# Antibody substitutions against the Wheat dwarf virus Rep endonuclease domain

Our target was the CRESS-DNA virus Rep endonuclease domain of Replication-associated protein A from Wheat dwarf virus.

Target sequence: RVYSKYLFLTYPECTLEPQYALDSLRTLLNKYEPLYIAAVRELHEDGSPHLHVLVQNKLRASITNPNALNLRMDTSPFSIFHPNIQAAKDCNQVRDYITKEVDSDVNTAEWGTF

Starting antibody Fv, with heavy (HC) and light (LC) chains each numbered sequentially: VH: QVQLQESGPGLVKPSETLSLTCTVSGFSIDNEVWHWVRQAPGKGLEWLGVIDYTGLSDYNTPFTSRLTISVDTSKNQFSLKLSSVTAADTAVYYCARESGTYILHWGQGTLVTVSS VL: EIVLTQSPDFQSVTPKEKVTITCRASQSVSTILHWYQQKPDQSPKLLIKHASVLESGIPSRFSGSGSGTDFTLTINSLEAEDAATYYCQQGYTAENTFGQGTKLEIK

Modelled complex:
Amino acid sequence: RVYSKYLFLTYPECTLEPQYALDSLRTLLNKYEPLYIAAVRELHEDGSPHLHVLVQNKLRASITNPNALNLRMDTSPFSIFHPNIQAAKDCNQVRDYITKEVDSDVNTAEWGTF
Amino acid sequence: QVQLQESGPGLVKPSETLSLTCTVSGFSIDNEVWHWVRQAPGKGLEWLGVIDYTGLSDYNTPFTSRLTISVDTSKNQFSLKLSSVTAADTAVYYCARESGTYILHWGQGTLVTVSS
Amino acid sequence: EIVLTQSPDFQSVTPKEKVTITCRASQSVSTILHWYQQKPDQSPKLLIKHASVLESGIPSRFSGSGSGTDFTLTINSLEAEDAATYYCQQGYTAENTFGQGTKLEIK
């Protein structure tokens, strides 16, 4: 359960392009009026792909369904990625965390004003 | 611990309908994606079809006229029906759970023989 | 429809040798290509996911590589227990998800 303007999402083993995930989440979260989204794809320590997303909304998000922000693969509707959904307690620290370890050009997408 | 168990008749007569049920335990079928795969004796794995928790399904093209996959979330089960069977449909049938893009959990498999 | 073609279909191998199995996709599947091992009378078992990521509990002599259309499964220093049939599977689309298989036997 999350009740916050600020969301930190982690999609383990997610192969989605960051921009595709960002666009999907803008649609899924539009009623909370997103102001900023950063989506970052990186490799976990075991080499598996991960997707991290930071969202800042104008309105407080109320998320009680743990499956409300599931993403489906763009090439197959039968691949579902389930996120860990957390409130971002410190957006500066989250943004620094998800952007620091990546080769930023191909594995990062941002939208809006931080 | 996630377990998938296939059940159904091991012998089916030609021209009749093969019907199998996969019972899932230790994991909820809701919000997940489920597969049927078969393997004829001495042959490779043949993907049959997929269904998600909402009932949306897709089938391997040669089977589209004969195959129905269904889901019953209240029983934590999903099922396969293959109509008009012949001896070519004799195989071990597996139910399976997709994790992201790969199959992680497989049922034990059940042999179905088509014979008069 | 994406067709996965494995090579070879069959190989008889000596213990401790290196074995290489290839899987070629008819169209790009990015890195969404996975490898399974199946021993006689058993269900398939996941070995390698995402082309190169070793599944938990799988021995480090197994490795995978590739992206796009050309993928390789390697077994360094083959052991007798590795006698099995190996399959690649693409998760990029739903249809035609498995290669035809490669059977390894011990000499």

Every structure and binding outcome here was predicted by computation, and none was measured in an assay.

## The CDR loops facing target N67, E13 and T75

The first candidate paired HC N31->G with HC G100->A. HC N31 lay against target N67 and made a backbone hydrogen bond to target H82, while HC G100 made one to target S79. For this variant, the predicted strength of binding persisted. The alanine traded the glycine's bond for packing on target E13 and F81, but contacts with target N67, T15 and P49 fell away, so gains and losses may have cancelled. The starting design remained the template, our best design so far.

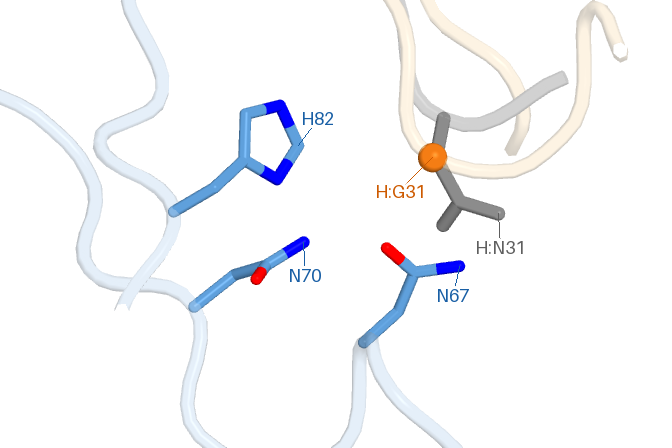
HC N31->G beside target N67, N70 and H82, with the old side chain gray, the new one orange and target residues blue. Dashes in these pictures mark polar contacts in a single prediction; only those that persist from model to model count as bonds in the text.

Next came LC H50->N, replacing a histidine that hydrogen-bonded to target E13 and rested on target P49. Introduced into the template, it produced a loss in predicted binding. The asparagine only grazed target T15 and P49, which suggested that a small amide could not fill the ring's place.

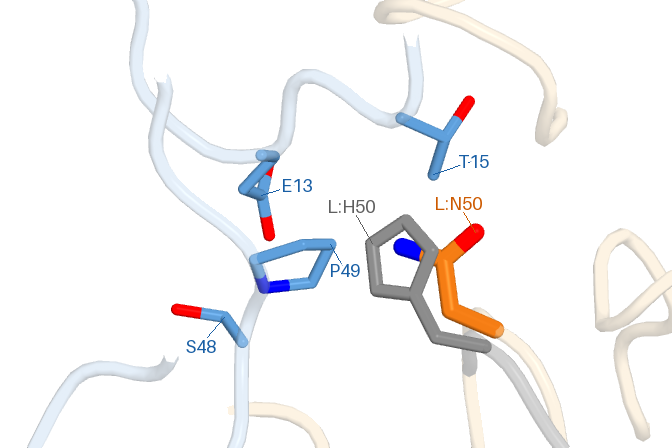
LC H50->N with target E13, T15, S48 and P49.

LC Y92->N changed a residue that met target T75 through both packing and a backbone hydrogen bond. The modelled interaction with the target was essentially unaffected. The packing went and the bond stayed, so the ring seemed dispensable here. The template kept its tyrosine.

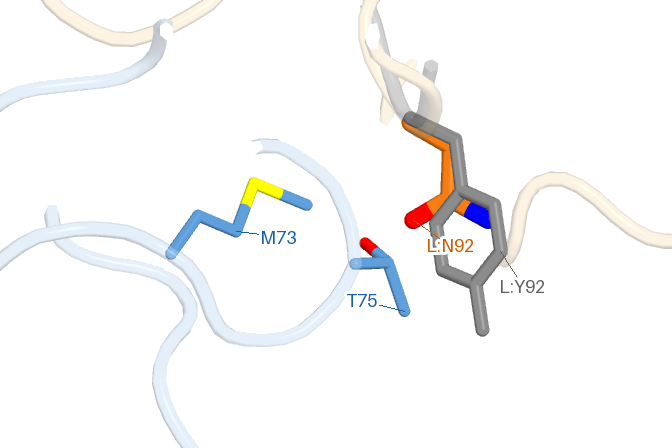
LC Y92->N beside target M73 and T75.

## The heavy chain around target F78

HC D58->H came with HC G100->I. The aspartate had leaned on target F78, and the glycine had bonded to target S79. When binding was computed, this variant bound less strongly than the template. The histidine still reached target F78 and the isoleucine met target F81, but backbone bonds to target S79 and H82 disappeared. A branched side chain may have crowded CDR-H3, although either substitution could have been responsible.

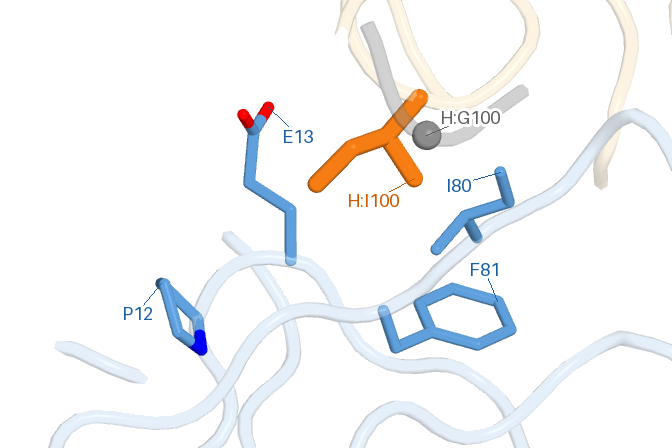
HC G100->I among target P12, E13, I80 and F81.

Another pair was HC L56->R and LC N96->H. The leucine touched target F78, whereas the asparagine had no consistent partner. The direction of predicted binding was upward, and this candidate became the template. The arginine kept the contact with target F78 and added a hydrogen bond to the backbone of target P77, despite the like charge of target R72 nearby. The histidine brushed target S79, and HC D52 and HC E98 gained packing on the same target loop. Arginine's long stem and polar tip plausibly suited that loop, but the credit belonged to the pair.

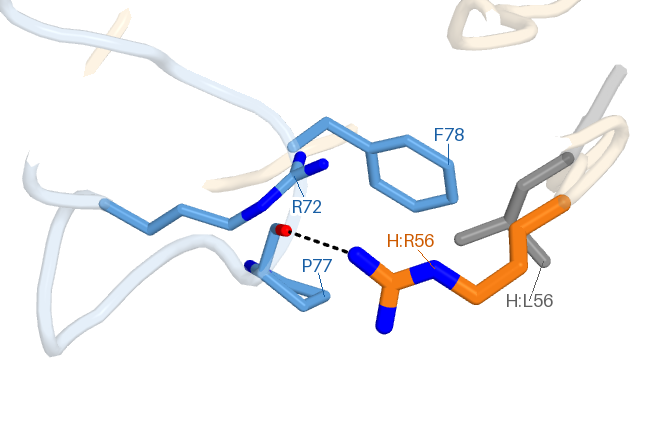
HC L56->R beside target R72, P77 and F78.

HC N31->I and HC V50->W changed residues resting on target N67 and F78, respectively. Given both, the binder was expected to bind far worse. No reliable pose emerged, so we had no new contacts to interpret. Tryptophan may have been too bulky for a valine's space, though its effect was not isolated.

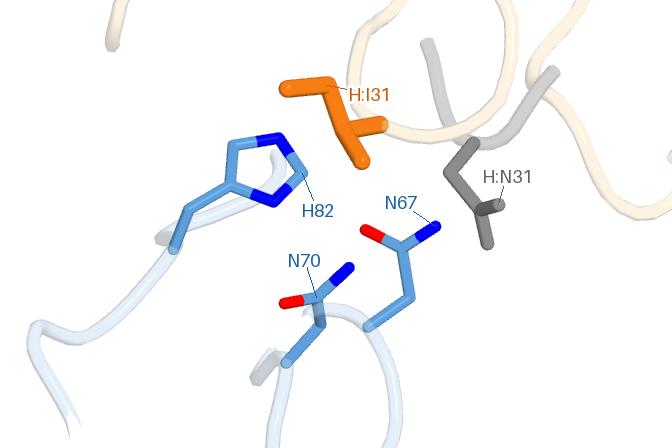
HC N31->I with target N67, N70 and H82.

## The light chain loops and the heavy chain contacts with target N67 and M73

LC Y92->I replaced the tyrosine lying on target T75. For this variant, the predicted strength of binding shrank. The backbone bond survived, but packing on target T75 was lost, as was packing elsewhere on target S79 and T15. Asparagine had shed the ring harmlessly on the earlier template, so isoleucine's branched shape was perhaps the difficulty.

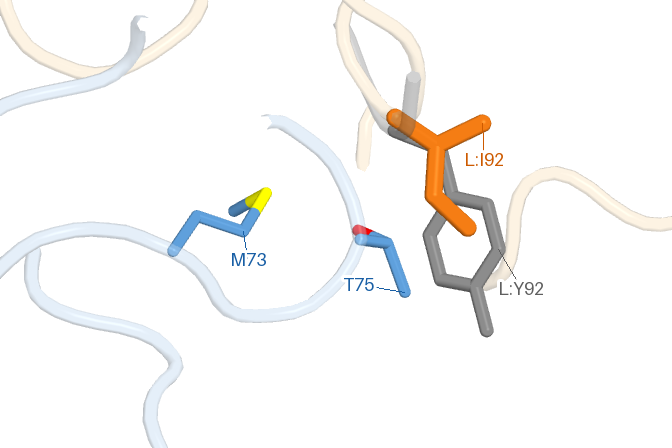
LC Y92->I beside target M73 and T75.

HC N31->G then appeared alone, removing the side chain that touched target N67. In the template, it produced no net change in predicted binding. The glycine made a backbone bond to target H82, and HC Y53 bonded to target N70, possibly offsetting the lost packing.

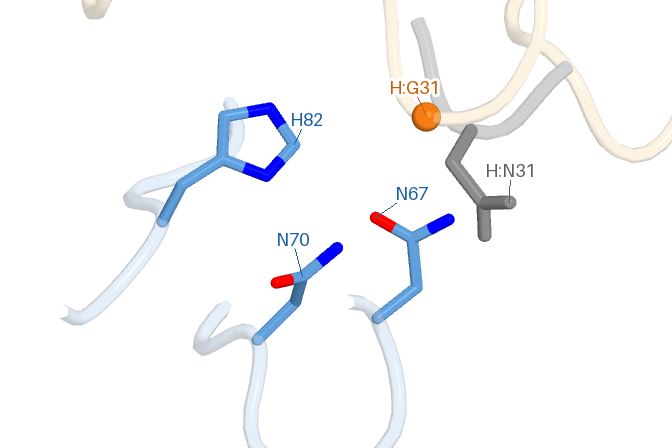
HC N31->G near target N67, N70 and H82.

LC I32->N and LC H50->G altered an isoleucine in contact with target T15 and M73 and a histidine lying on target P49. The modelled interaction suffered badly. The asparagine hydrogen-bonded to target T15, but the glycine held no lasting contact, and both HC Y102 and LC K49 stopped packing against target E13. One new polar bond apparently could not replace so much fitted surface.

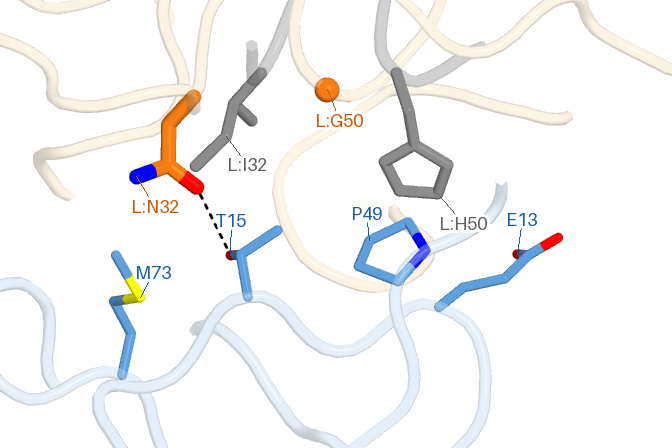
LC I32->N and LC H50->G with target E13, T15, P49 and M73.

HC T101->V exchanged a hydroxyl for a methyl group on a residue touching target M73. By prediction, the variant bound about as strongly as the template, which stayed unchanged. Valine reached both target M73 and F81, but the extra nonpolar contact seemed to add little.

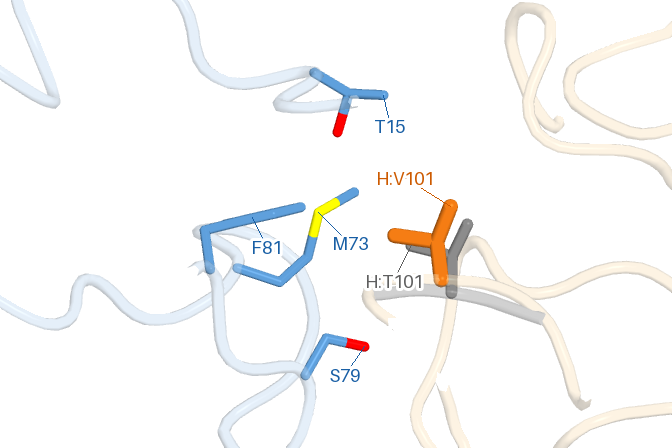
HC T101->V among target T15, M73, S79 and F81.

HC S57->I and LC T93->N changed two peripheral residues, the serine skimming target F78 and the threonine skimming target T75 and S76. Predicted binding went sharply downward. The asparagine gained a backbone bond to target S76, but HC V33 lost its packing on target F78 and HC R56 lost its bond to target P77. Together, the substitutions may have shifted the hold on this loop.

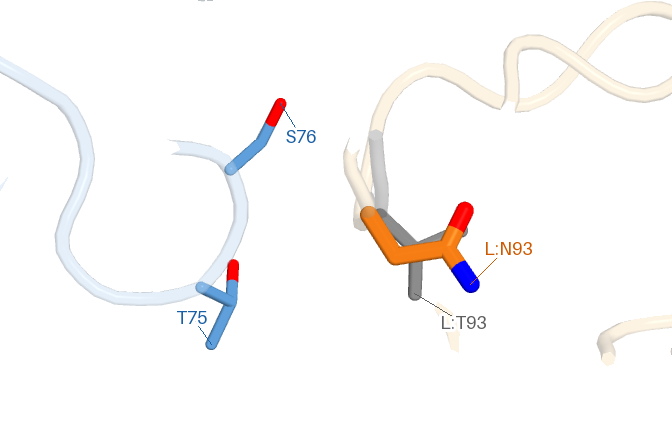
LC T93->N beside target T75 and S76.

## CDR-H3 beside target E13 and F81

HC G100->H put a ring where glycine had offered a backbone bond to target S79. Given this substitution, the binder was predicted to bind slightly better, and the candidate became the template. The histidine hydrogen-bonded to the backbone of target P12 and nestled against target E13 and F81. A polar ring probably suited this mixed surface, while losing the old bond and the HC T101 contact with target M73 may have limited the gain.

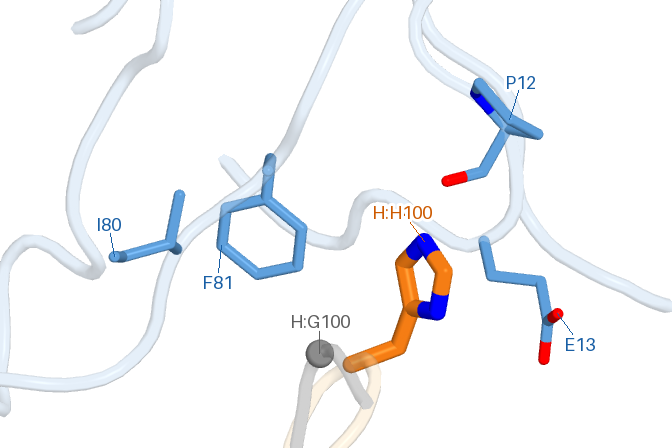
HC G100->H among target P12, E13, I80 and F81.

HC R56->Y was then combined with HC H100->G. The arginine had engaged target P77 and F78, and the histidine target P12, E13 and F81. The computed strength of binding shrank greatly. Glycine recovered its bond to target S79, while tyrosine touched target F78 without bonding to target P77. This candidate differed from the previous template only at HC position 56, so replacing the arginine probably caused most of the loss.

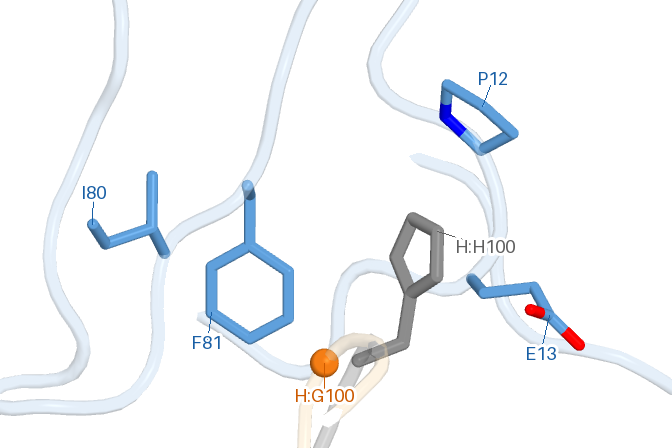
HC H100->G with target P12, E13, I80 and F81.

HC H100->A trimmed that same histidine, with its bond to target P12, to a methyl group. It produced no net change in predicted binding, and the template retained histidine. Alanine still touched target E13 and F81, and HC E32 gained a hydrogen bond to target H82, so the bond to target P12 seemed inessential.

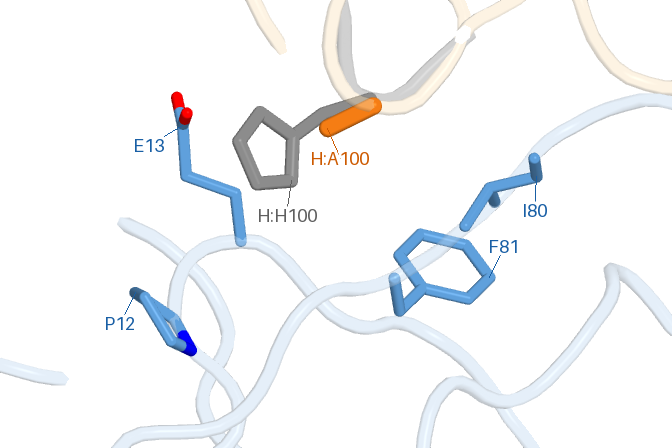
HC H100->A beside target P12, E13, I80 and F81.

## The light chain at target S76 and P49

LC T93->I replaced the threonine at the edge of target T75 and S76. The modelled interaction was largely unaffected. Isoleucine made the same glancing contacts, probably too remote for its nonpolar surface to count.

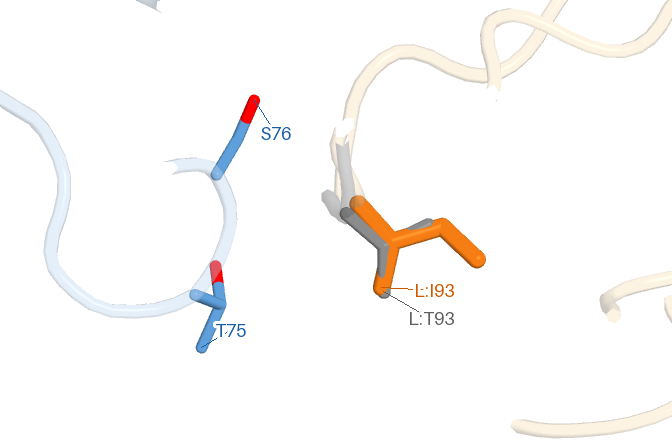
LC T93->I near target T75 and S76.

LC H50->Y changed the histidine that bonded to target E13 and lay against it and target P49. This variant was computed to bind about as strongly as the template, and neither of these LC substitutions was carried forward. Tyrosine bonded to the backbone of target E13 and covered target E13, T15 and P49. Set beside asparagine and glycine, it suggested a preference for a ring able to hydrogen-bond.

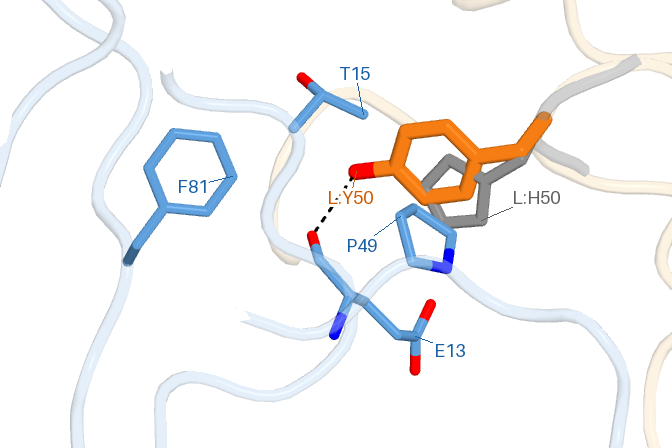
LC H50->Y among target E13, T15, P49 and F81.

## CDR-H1 at target N67

HC N31->G and LC T93->I came together, changing the residue on target N67 and the one skirting target T75 and S76. Predicted binding moved in neither direction, and the template stood. Both new residues made only faint contact, while HC Y53 took up target N67 and N70, perhaps compensating.

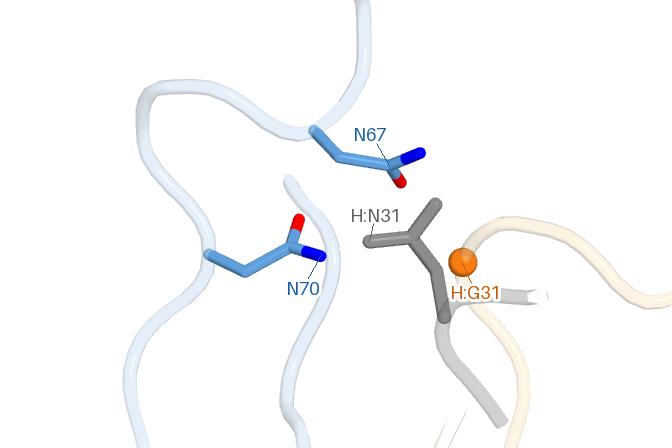
HC N31->G beside target N67 and N70.

HC N31->Y placed an aromatic side chain where asparagine had rested on target N67. With it, the binder was expected to bind better, and this candidate became the template. Tyrosine both packed against target N67 and made the backbone bond to target H82. Glycine had made that bond without benefit, so the broad ring was the likelier source of the gain.

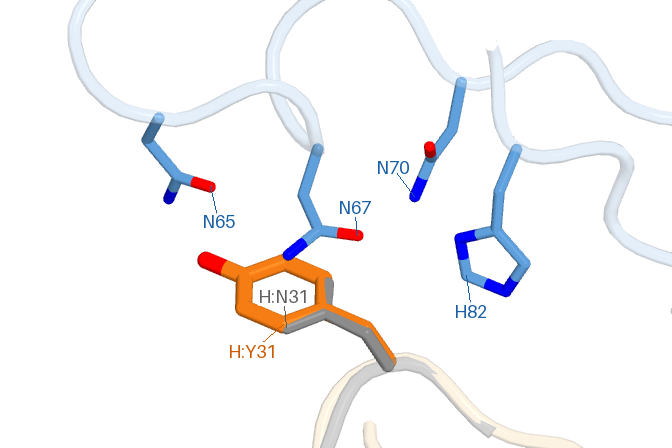
HC N31->Y with target N65, N67, N70 and H82.

## The whole interface

The best design overall carried HC N31->Y, HC L56->R, HC G100->H and LC N96->H. It was predicted to bind far better than the start, with a confidently modelled interface.

Final sequence: VH: QVQLQESGPGLVKPSETLSLTCTVSGFSIDYEVWHWVRQAPGKGLEWLGVIDYTGRSDYNTPFTSRLTISVDTSKNQFSLKLSSVTAADTAVYYCARESHTYILHWGQGTLVTVSS VL: EIVLTQSPDFQSVTPKEKVTITCRASQSVSTILHWYQQKPDQSPKLLIKHASVLESGIPSRFSGSGSGTDFTLTINSLEAEDAATYYCQQGYTAEHTFGQGTKLEIK

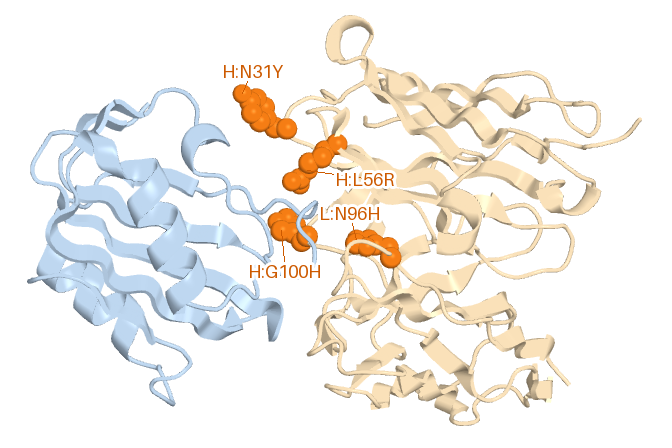
The final complex, with the target pale blue, the binder pale orange and side chains that differ from the start as orange spheres.

So what did this target want? The predictions favored surrounding target F78 with HC V33, V50, D52, R56 and D58 and LC A94. HC position 56 did best with arginine, which also reached the target backbone and arrived together with LC H96. Around target E13, they favored keeping the LC K49 salt bridge, the HC Y102 hydrogen bond and a polar ring at LC position 50, with nonpolar LC I32 on target M73. Tyrosine was preferred at HC position 31. At HC position 100, histidine had a slight edge over glycine, and alanine did about as well.

The predictions disfavored small residues at LC position 50, isoleucine at LC position 92 and tyrosine at HC position 56. They also argued against the pairs that put tryptophan at HC position 50 or isoleucine at HC position 57 or 100, although the blame there could not be assigned to one substitution.